The binder covers a mixed surface on its target, a BclA C-terminal domain-containing protein. Short helices rich in alanine and glycine lie alongside strands bearing aromatic side chains, with loops bordering both. The binder, a miniprotein of 76 residues, meets this surface mostly through its first helix and in part through its second.

Target sequence: MTNSNVFNQSNGPLYTQLTNTFSTPGIESTPEGGAAAAGSNFALTTSNVSIGAGLNLLLQVANSVGSGRTLYVSRISGGTTAAATLIVYSGGTITGGTTPTPVNTLLGNANTSVMTTRQINGTLTGTSTILLSIPLTAGIYMLSLNGSIIVPPGQTLTISTGTGAQTAAINLSWWEF

Starting binder sequence: SKEERERNIYERMQFYQYMFQLVQRLYQEEMRKFKEQGISDNSPPTQEQRQDFQRKKRRFEEKMRELQRELEEVQQ

Computed backbone of the complex, before any changes:
Amino acid sequence: MTNSNVFNQSNGPLYTQLTNTFSTPGIESTPEGGAAAAGSNFALTTSNVSIGAGLNLLLQVANSVGSGRTLYVSRISGGTTAAATLIVYSGGTITGGTTPTPVNTLLGNANTSVMTTRQINGTLTGTSTILLSIPLTAGIYMLSLNGSIIVPPGQTLTISTGTGAQTAAINLSWWEF
Amino acid sequence: SKEERERNIYERMQFYQYMFQLVQRLYQEEMRKFKEQGISDNSPPTQEQRQDFQRKKRRFEEKMRELQRELEEVQQ
Repeated sequence: MTNSNVFNQSNGPLYTQLTNTFSTPGIESTPEGGAAAAGSNFALTTSNVSIGAGLNLLLQVANSVGSGRTLYVSRISGGTTAAATLIVYSGGTITGGTTPTPVNTLLGNANTSVMTTRQINGTLTGTSTILLSIPLTAGIYMLSLNGSIIVPPGQTLTISTGTGAQTAAINLSWWEF
Repeated sequence: SKEERERNIYERMQFYQYMFQLVQRLYQEEMRKFKEQGISDNSPPTQEQRQDFQRKKRRFEEKMRELQRELEEVQQ
């Protein structure tokens, strides 16, 4: 038996009413652009890294439990000096390495990312699930995701250029809400 | 210019409104999934989702009030 004595009330109309308060028809912006203007868009780079044979360049962003924000991936880009494989994982563990600092893409804005970051020239361990796997030729690469990969508190995103001796870079941009 | 400042404010308002629409839709979908799985309304996962939604709702409302004040100042 459902709880039939409890009225189901929707708060949907309130959201629609807020939409109409702008009174400015025809203004369009992308979520990434709006996020940047609001000081909520961030960029992270590994810089160029020389990768050893059998090793990976790995970049990881983790959203800690209790952070109060959700991460929406905007773009993954970079370059490789040899053929490689761009792999995007849910999860995984990086032991060691360094902690690159996300930068607010509204230059001069004081808002900082709440995400935990790590990069390594090494190996990914632990439990992970592949979200994307894309073969790359040597050169630049760019993957526009426009918020289609979402990392809520408690989840981790990891990016690899695959194994192989070479020089590579990974750049990740995202907004937080 | 006045027009450029107004456009910036509207762009930020559109971002927050878009994000809250998305957050509300995701919350409603997650609550539907919990109900289908027989997860109690008082369980920790359900309470965590409700608290997260309320926190984001408060943040959205605060930001919209700030932007409305900024808009009023620019339009004077």

All structures and binding effects described here are computed, and none has been measured. Each candidate is made from, and compared with, the best design so far, called the template. Substitutions are always in the binder.

## Candidate 1: position 15

Phenylalanine 15 to leucine alters a first-helix residue that rests against the target's Gly34, Ala35, Ala38, Ser40 and Trp175. The candidate ranks far worse, and no reliable binding arrangement emerges. Small target residues probably leave room for a flat ring, which leucine cannot fill in the same way.

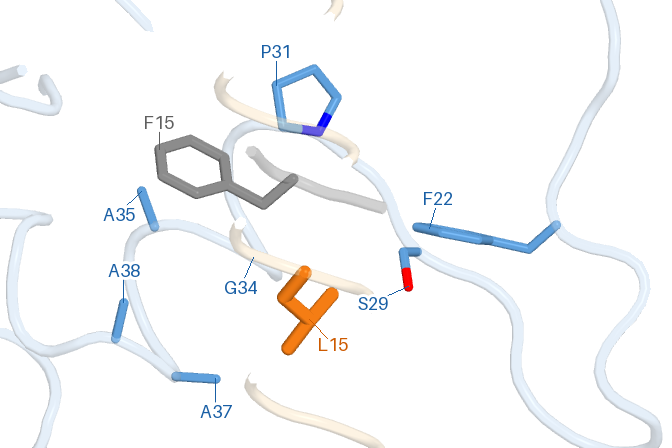
Phenylalanine 15 to leucine near the target's Gly34, Ala35 and Ala38, with the old side chain gray, the new one orange and target residues blue. Dashes in these pictures mark polar contacts in a single prediction; some don't hold up in repeat predictions, and the text doesn't count them.

## Candidate 2: position 19

Methionine 19 to phenylalanine replaces a side chain lying among the target's aromatic Tyr72, Trp175 and Phe177. Predicted binding is much worse, and the binder cannot be placed with confidence. A flexible chain may fit between these rings where another rigid ring does not.

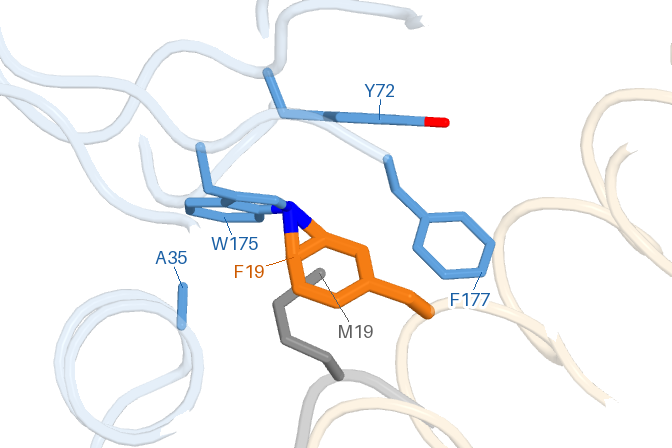
Methionine 19 to phenylalanine beside the target's Tyr72, Trp175 and Phe177.

## Candidate 3: positions 12 and 59

Arginine 12 to leucine is paired with arginine 59 to asparagine. The former arginine lies against the target's Ala37 and Ala38, while the latter, on the second helix, hydrogen-bonds to the backbone of the target's Gly68. The pair comes out far behind in the prediction, with no dependable pose. Both replacements lose reach and positive charge, but their effects cannot be separated.

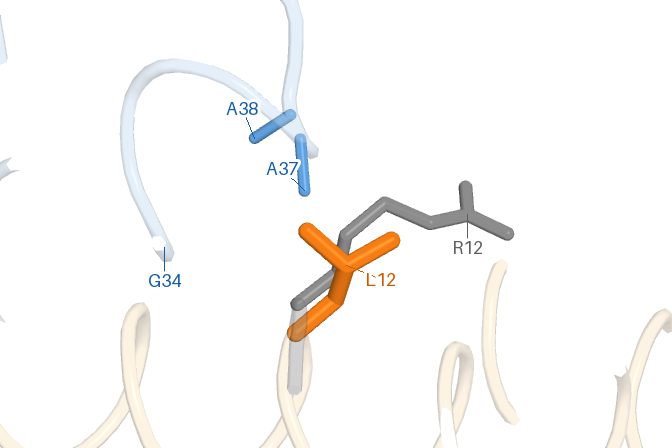
Arginine 12 to leucine, overlaid on the template's pose, near the target's Ala37 and Ala38.

## Candidate 4: position 22

Leucine 22 to phenylalanine enlarges a residue that touches the target's Tyr72. This candidate ranks worse, and its placement is uncertain. The space beside the tyrosine may be too tight for a ring.

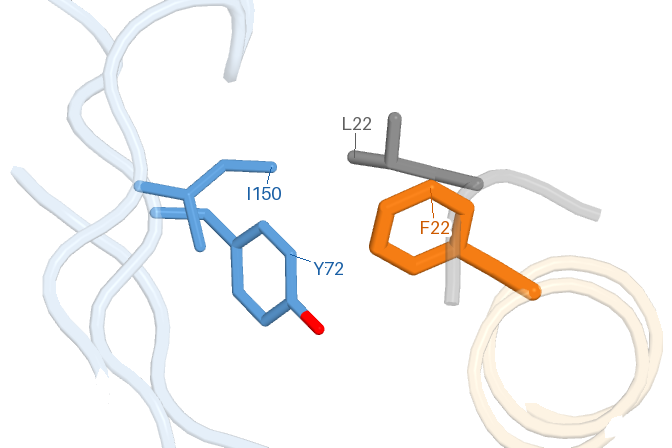
Leucine 22 to phenylalanine beside the target's Tyr72 and Ile150.

## Candidate 5: position 15

Phenylalanine 15 to tryptophan puts a larger ring at the site between the target's Gly34 and Trp175. It is predicted to be deleterious, though less so than leucine, and again yields no trustworthy pose. The site appears to select for size as well as aromatic character.

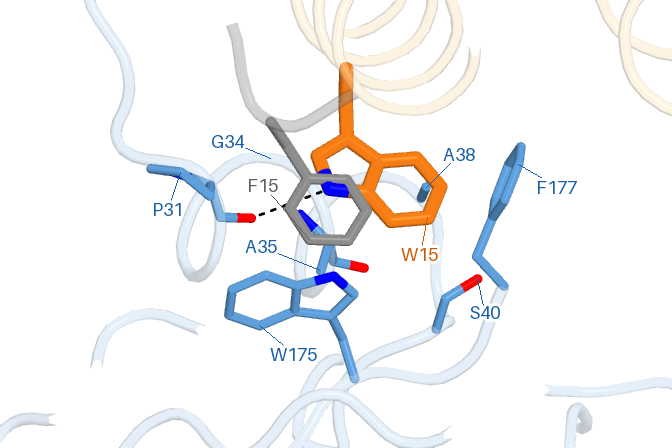
Phenylalanine 15 to tryptophan among the target's Gly34, Ala35, Ala38 and Trp175.

## Candidate 6: position 17

Glutamine 17 to serine shortens a side chain in contact with the target's Phe22. The substitution is predicted to be neutral, and the template stands. The binder shifts and serine still reaches that ring, suggesting that glutamine's length is dispensable.

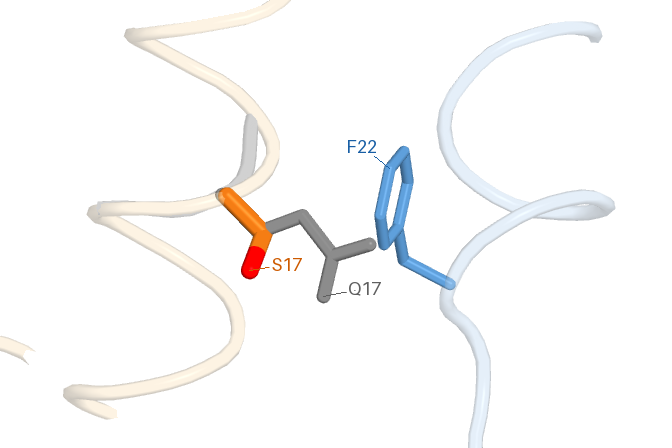
Glutamine 17 to serine near the target's Phe22, with the old binder overlaid on the new pose.

## Candidate 7: position 7

Arginine 7 to glutamine removes a charge from a residue that only grazes the target's Ile27. The ranking is essentially unchanged. Glutamine makes the same faint contact in a shifted pose, so the charge probably contributes little.

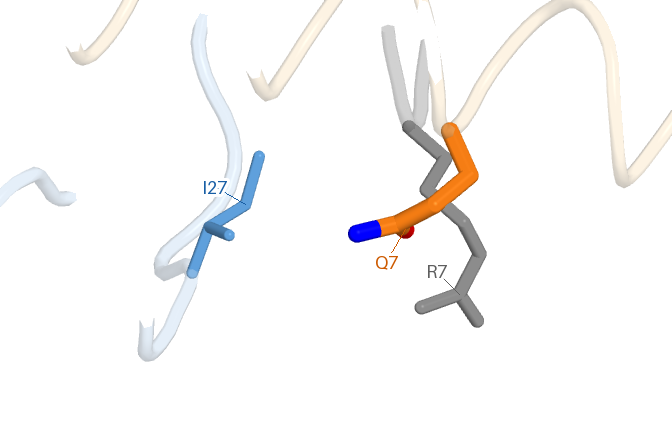
Arginine 7 to glutamine near the target's Ile27.

## Candidate 8: position 20

Phenylalanine 20 to tyrosine adds a hydroxyl to a first-helix ring that brushes the target's Phe177. The candidate is predicted to bind better and becomes the template. As the binder moves, the tyrosine lightly touches the target's Asn11 instead, while the binder's Tyr10 and Gln14 lose contact with the target's Ile27, including Gln14's hydrogen bond to its backbone. A hydroxyl may suit this partly polar edge, but the contacts do not explain the gain.

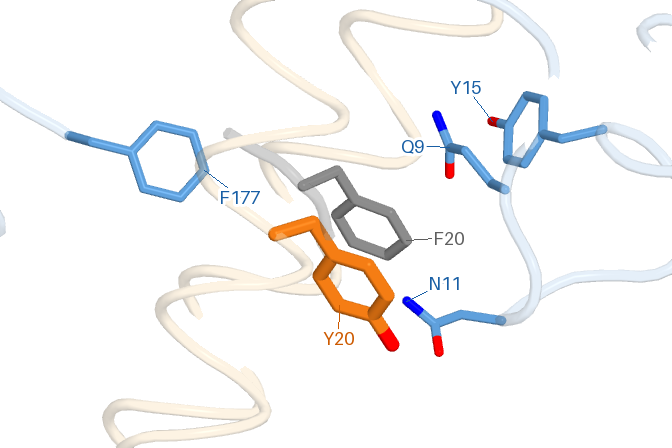
Phenylalanine 20 to tyrosine near the target's Gln9, Asn11, Tyr15 and Phe177.

## Candidate 9: position 19

Methionine 19 to leucine introduces a branch into the side chain facing the target's Tyr72, Trp175 and Phe177. It ranks far worse, leaving the binding arrangement unresolved. Since leucine and phenylalanine are both hydrophobic, methionine's slender, adaptable shape is probably what this site selects.

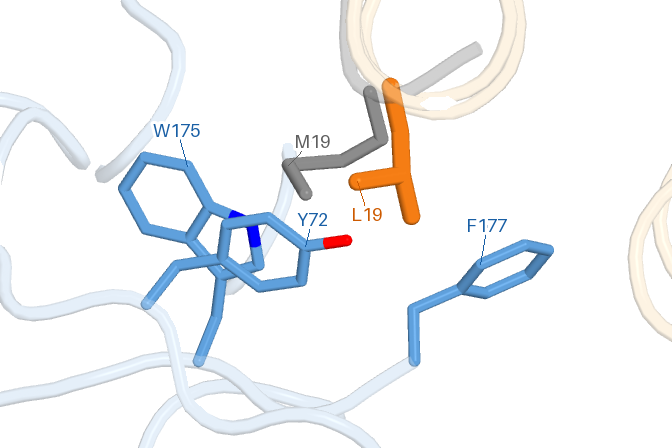
Methionine 19 to leucine among the target's Tyr72, Trp175 and Phe177.

## Candidate 10: position 10

Tyrosine 10 to valine changes a residue with no consistent target contact in the current template. The candidate comes out behind in the prediction. The pose moves, and valine makes only glancing contact with the target's Leu18. These contacts leave the loss unexplained, although valine is generally unfavorable in helices.

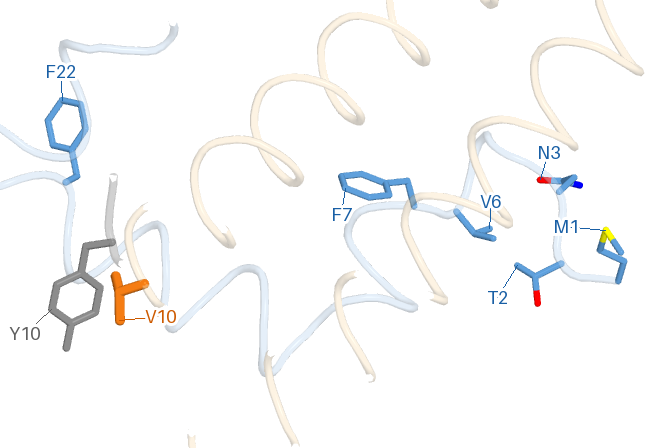
Tyrosine 10 to valine, with the target's Val6, Phe7 and Phe22 among the residues drawn.

## Candidate 11: positions 11 and 12

Glutamate 11 to glutamine accompanies arginine 12 to glutamate. Both original residues touch the target's Ala37, and the arginine also touches Ala38. Together the substitutions are predicted to be strongly deleterious, and no convincing pose remains. Loss of Arg12 is shared with candidate 3, which casts suspicion on it, but neither candidate isolates it.

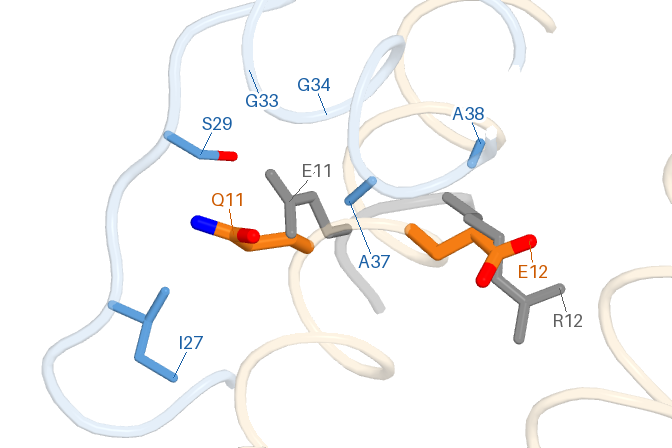
Glutamate 11 to glutamine and arginine 12 to glutamate near the target's Ser29, Ala37 and Ala38.

## Candidate 12: position 65

Arginine 65 to methionine alters a second-helix residue without lasting target contact. The prediction puts it level with the template, which is retained. Methionine also stays clear of the target, a likely reason for the tie, although a shift brings the binder's Arg7 against the target's Ile27.

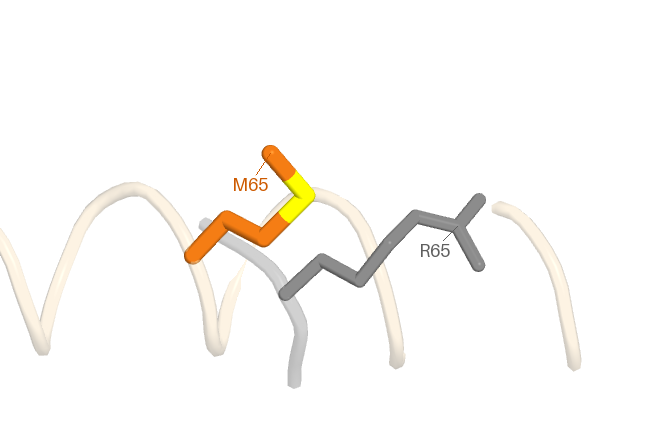
Arginine 65 to methionine, with no target residue near enough to be drawn.

## Candidate 13: position 11

Glutamate 11 to methionine replaces an acidic side chain lying against the target's Ala37. This candidate ranks better and is the new template. Methionine touches the target's Ser29 as well as Ala37, and in the adjusted pose the binder's Gln14 regains its hydrogen bond to the target's Ile27 backbone. A long nonpolar chain plausibly suits this uncharged patch, sparing the cost of stripping water from a carboxylate.

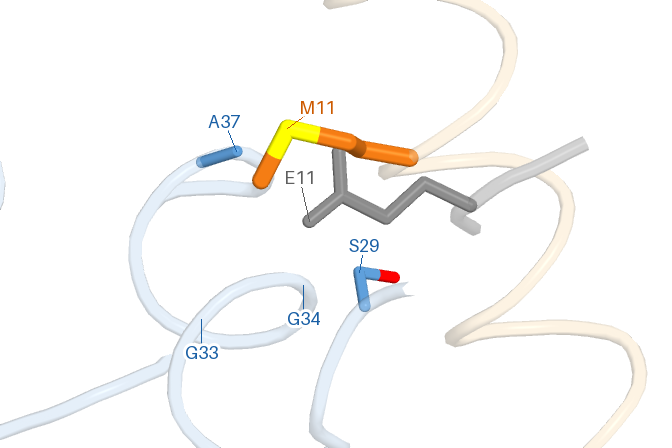
Glutamate 11 to methionine near the target's Ser29, Gly33, Gly34 and Ala37.

## Candidate 14: positions 10 and 15

Tyrosine 10 to methionine is combined with phenylalanine 15 to isoleucine. The tyrosine now rests on the target's Thr24 and Ile27, and the phenylalanine still occupies the site beside Trp175. Binding is predicted to be far worse, with no credible placement. Other replacements at each position were unfavorable alone, so losing either ring could contribute.

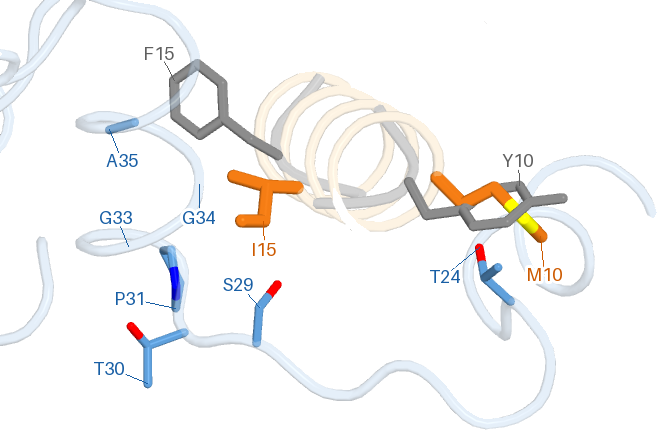
Tyrosine 10 to methionine and phenylalanine 15 to isoleucine, overlaid on the template's pose, near the target's Thr24, Pro31, Gly34 and Ala35.

## Candidate 15: positions 16 and 17

Tyrosine 16 to isoleucine comes with glutamine 17 to threonine. The tyrosine contacts the target's Ala38 and Phe177, whereas the glutamine skims Leu18, Thr21 and Phe22. The candidate ranks much worse. Isoleucine keeps only Phe177, and threonine has no stable contact. In the shifted pose, the binder's Phe15 and Phe60 settle against the target's Phe177 as its Val23 and Lys56 leave that ring, and Lys56 loses its hydrogen bond to the target's Thr70. Serine's earlier neutrality at 17 points toward the lost tyrosine, but two adjacent beta-branched residues might also weaken the helix.

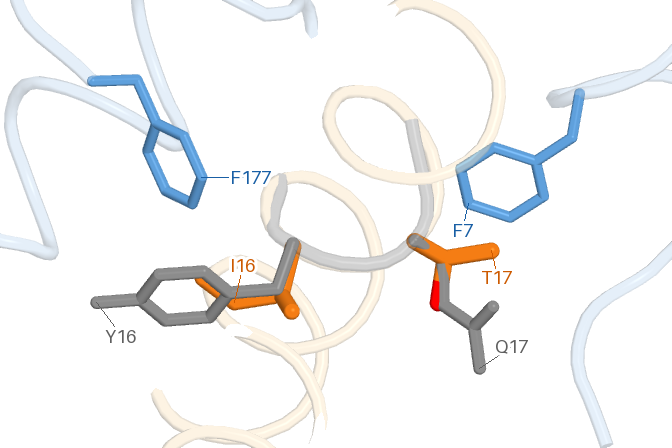
Tyrosine 16 to isoleucine and glutamine 17 to threonine near the target's Phe7 and Phe177, with the old binder overlaid on the new pose.

## Candidate 16: position 45

Proline 45 to glutamate changes a second-helix residue that has no regular contact with the target. Its predicted effect is neutral, so it is not carried forward. The pose shifts, but glutamate likewise makes no steady contact, consistent with a position outside the interface.

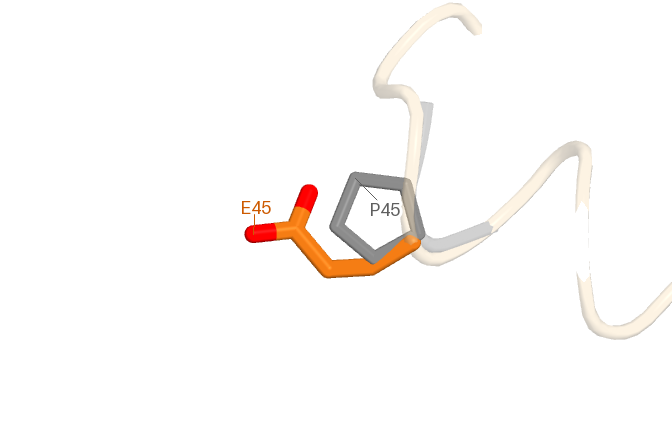
Proline 45 to glutamate, with the old binder overlaid on the new pose and no target residue within drawing range.

## Candidate 17: position 60

Phenylalanine 60 to histidine makes a ring more polar where it lightly touches the target's Phe177. The candidate is predicted to bind worse. Histidine finds no steady partner, and as the binder moves, its Lys56 and Arg59 leave the target's Phe177 while its Phe15 gains that contact. A polar ring may be poorly suited to this hydrophobic neighborhood.

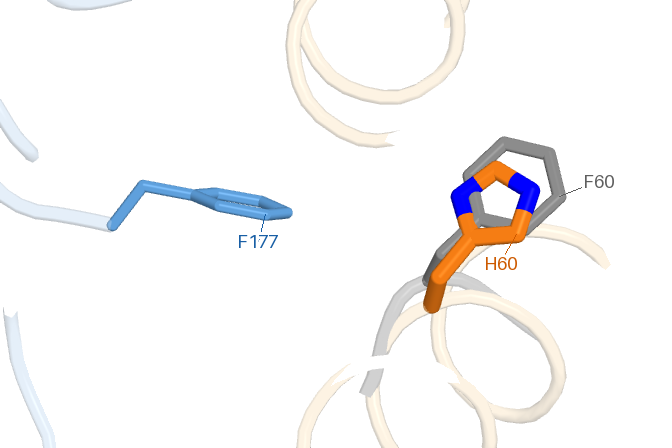
Phenylalanine 60 to histidine near the target's Phe177.

## Candidate 18: positions 55 and 60

Arginine 55 to methionine is joined by phenylalanine 60 to alanine. The original residues make only marginal contact, with the target's Gly68 and Phe177 respectively. The pair comes out far ahead in the prediction and becomes the template. Methionine lies against Gly68, alanine remains just in touch with Phe177, and the repositioned binder brings its Met13 onto the target's Phe22. Methionine may cover the glycine loop better, and alanine may let the helix settle without adding histidine's polarity, but neither can be credited alone.

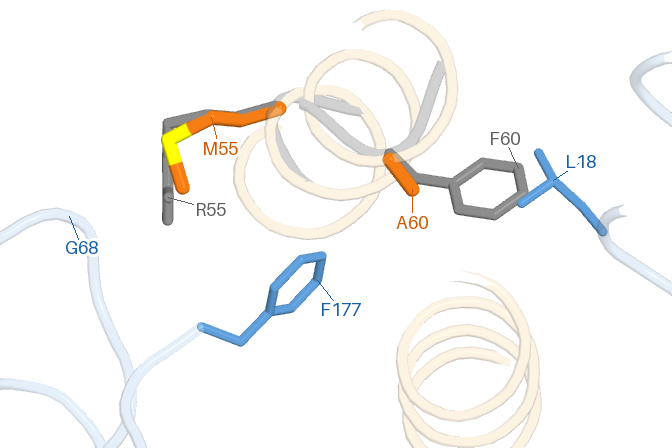
Arginine 55 to methionine and phenylalanine 60 to alanine near the target's Leu18, Gly68 and Phe177, with the old binder overlaid on the new pose.

## The resulting design

Candidate 18 is the best design overall, ranking far better than the start, with a confidently predicted interface. It carries phenylalanine 20 to tyrosine, glutamate 11 to methionine, arginine 55 to methionine and phenylalanine 60 to alanine.

Final binder sequence: SKEERERNIYMRMQFYQYMYQLVQRLYQEEMRKFKEQGISDNSPPTQEQRQDFQMKKRRAEEKMRELQRELEEVQQ

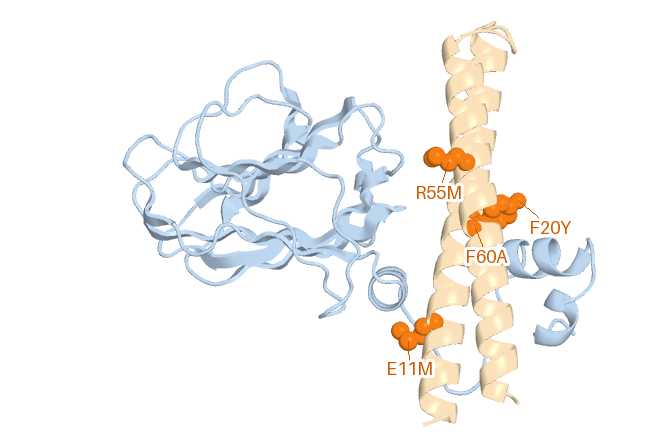
The whole final complex, with the target pale blue, the binder pale orange and side chains that differ from the start shown as orange spheres.

The predictions favor a first helix anchored by closely fitted hydrophobic residues: phenylalanine at 15 between the target's small helical residues and Trp175, flexible methionine at 19 among Tyr72, Trp175 and Phe177, and leucine at 22 against Tyr72. Around this core they favor methionine at 11, facing the target's Ser29 and Ala37, and tyrosine at 10 and 20. The binder's Arg12 and Tyr16 also appear worth keeping, although they were changed only in pairs.

On the second helix, the favored design combines methionine at 55 with alanine at 60, while its Lys56 and Arg59 hydrogen-bond to the target's Thr70 and Gly68 backbone and flank Phe177. Binder positions 7, 17, 45 and 65 tolerate the single substitutions tried. The changes to avoid, by these predictions, are aliphatic or oversized residues at 15, branched or aromatic ones at 19, a phenylalanine ring at 22, valine at 10 and histidine at 60. At the center of this surface, matching shape appears to matter more than hydrophobicity alone.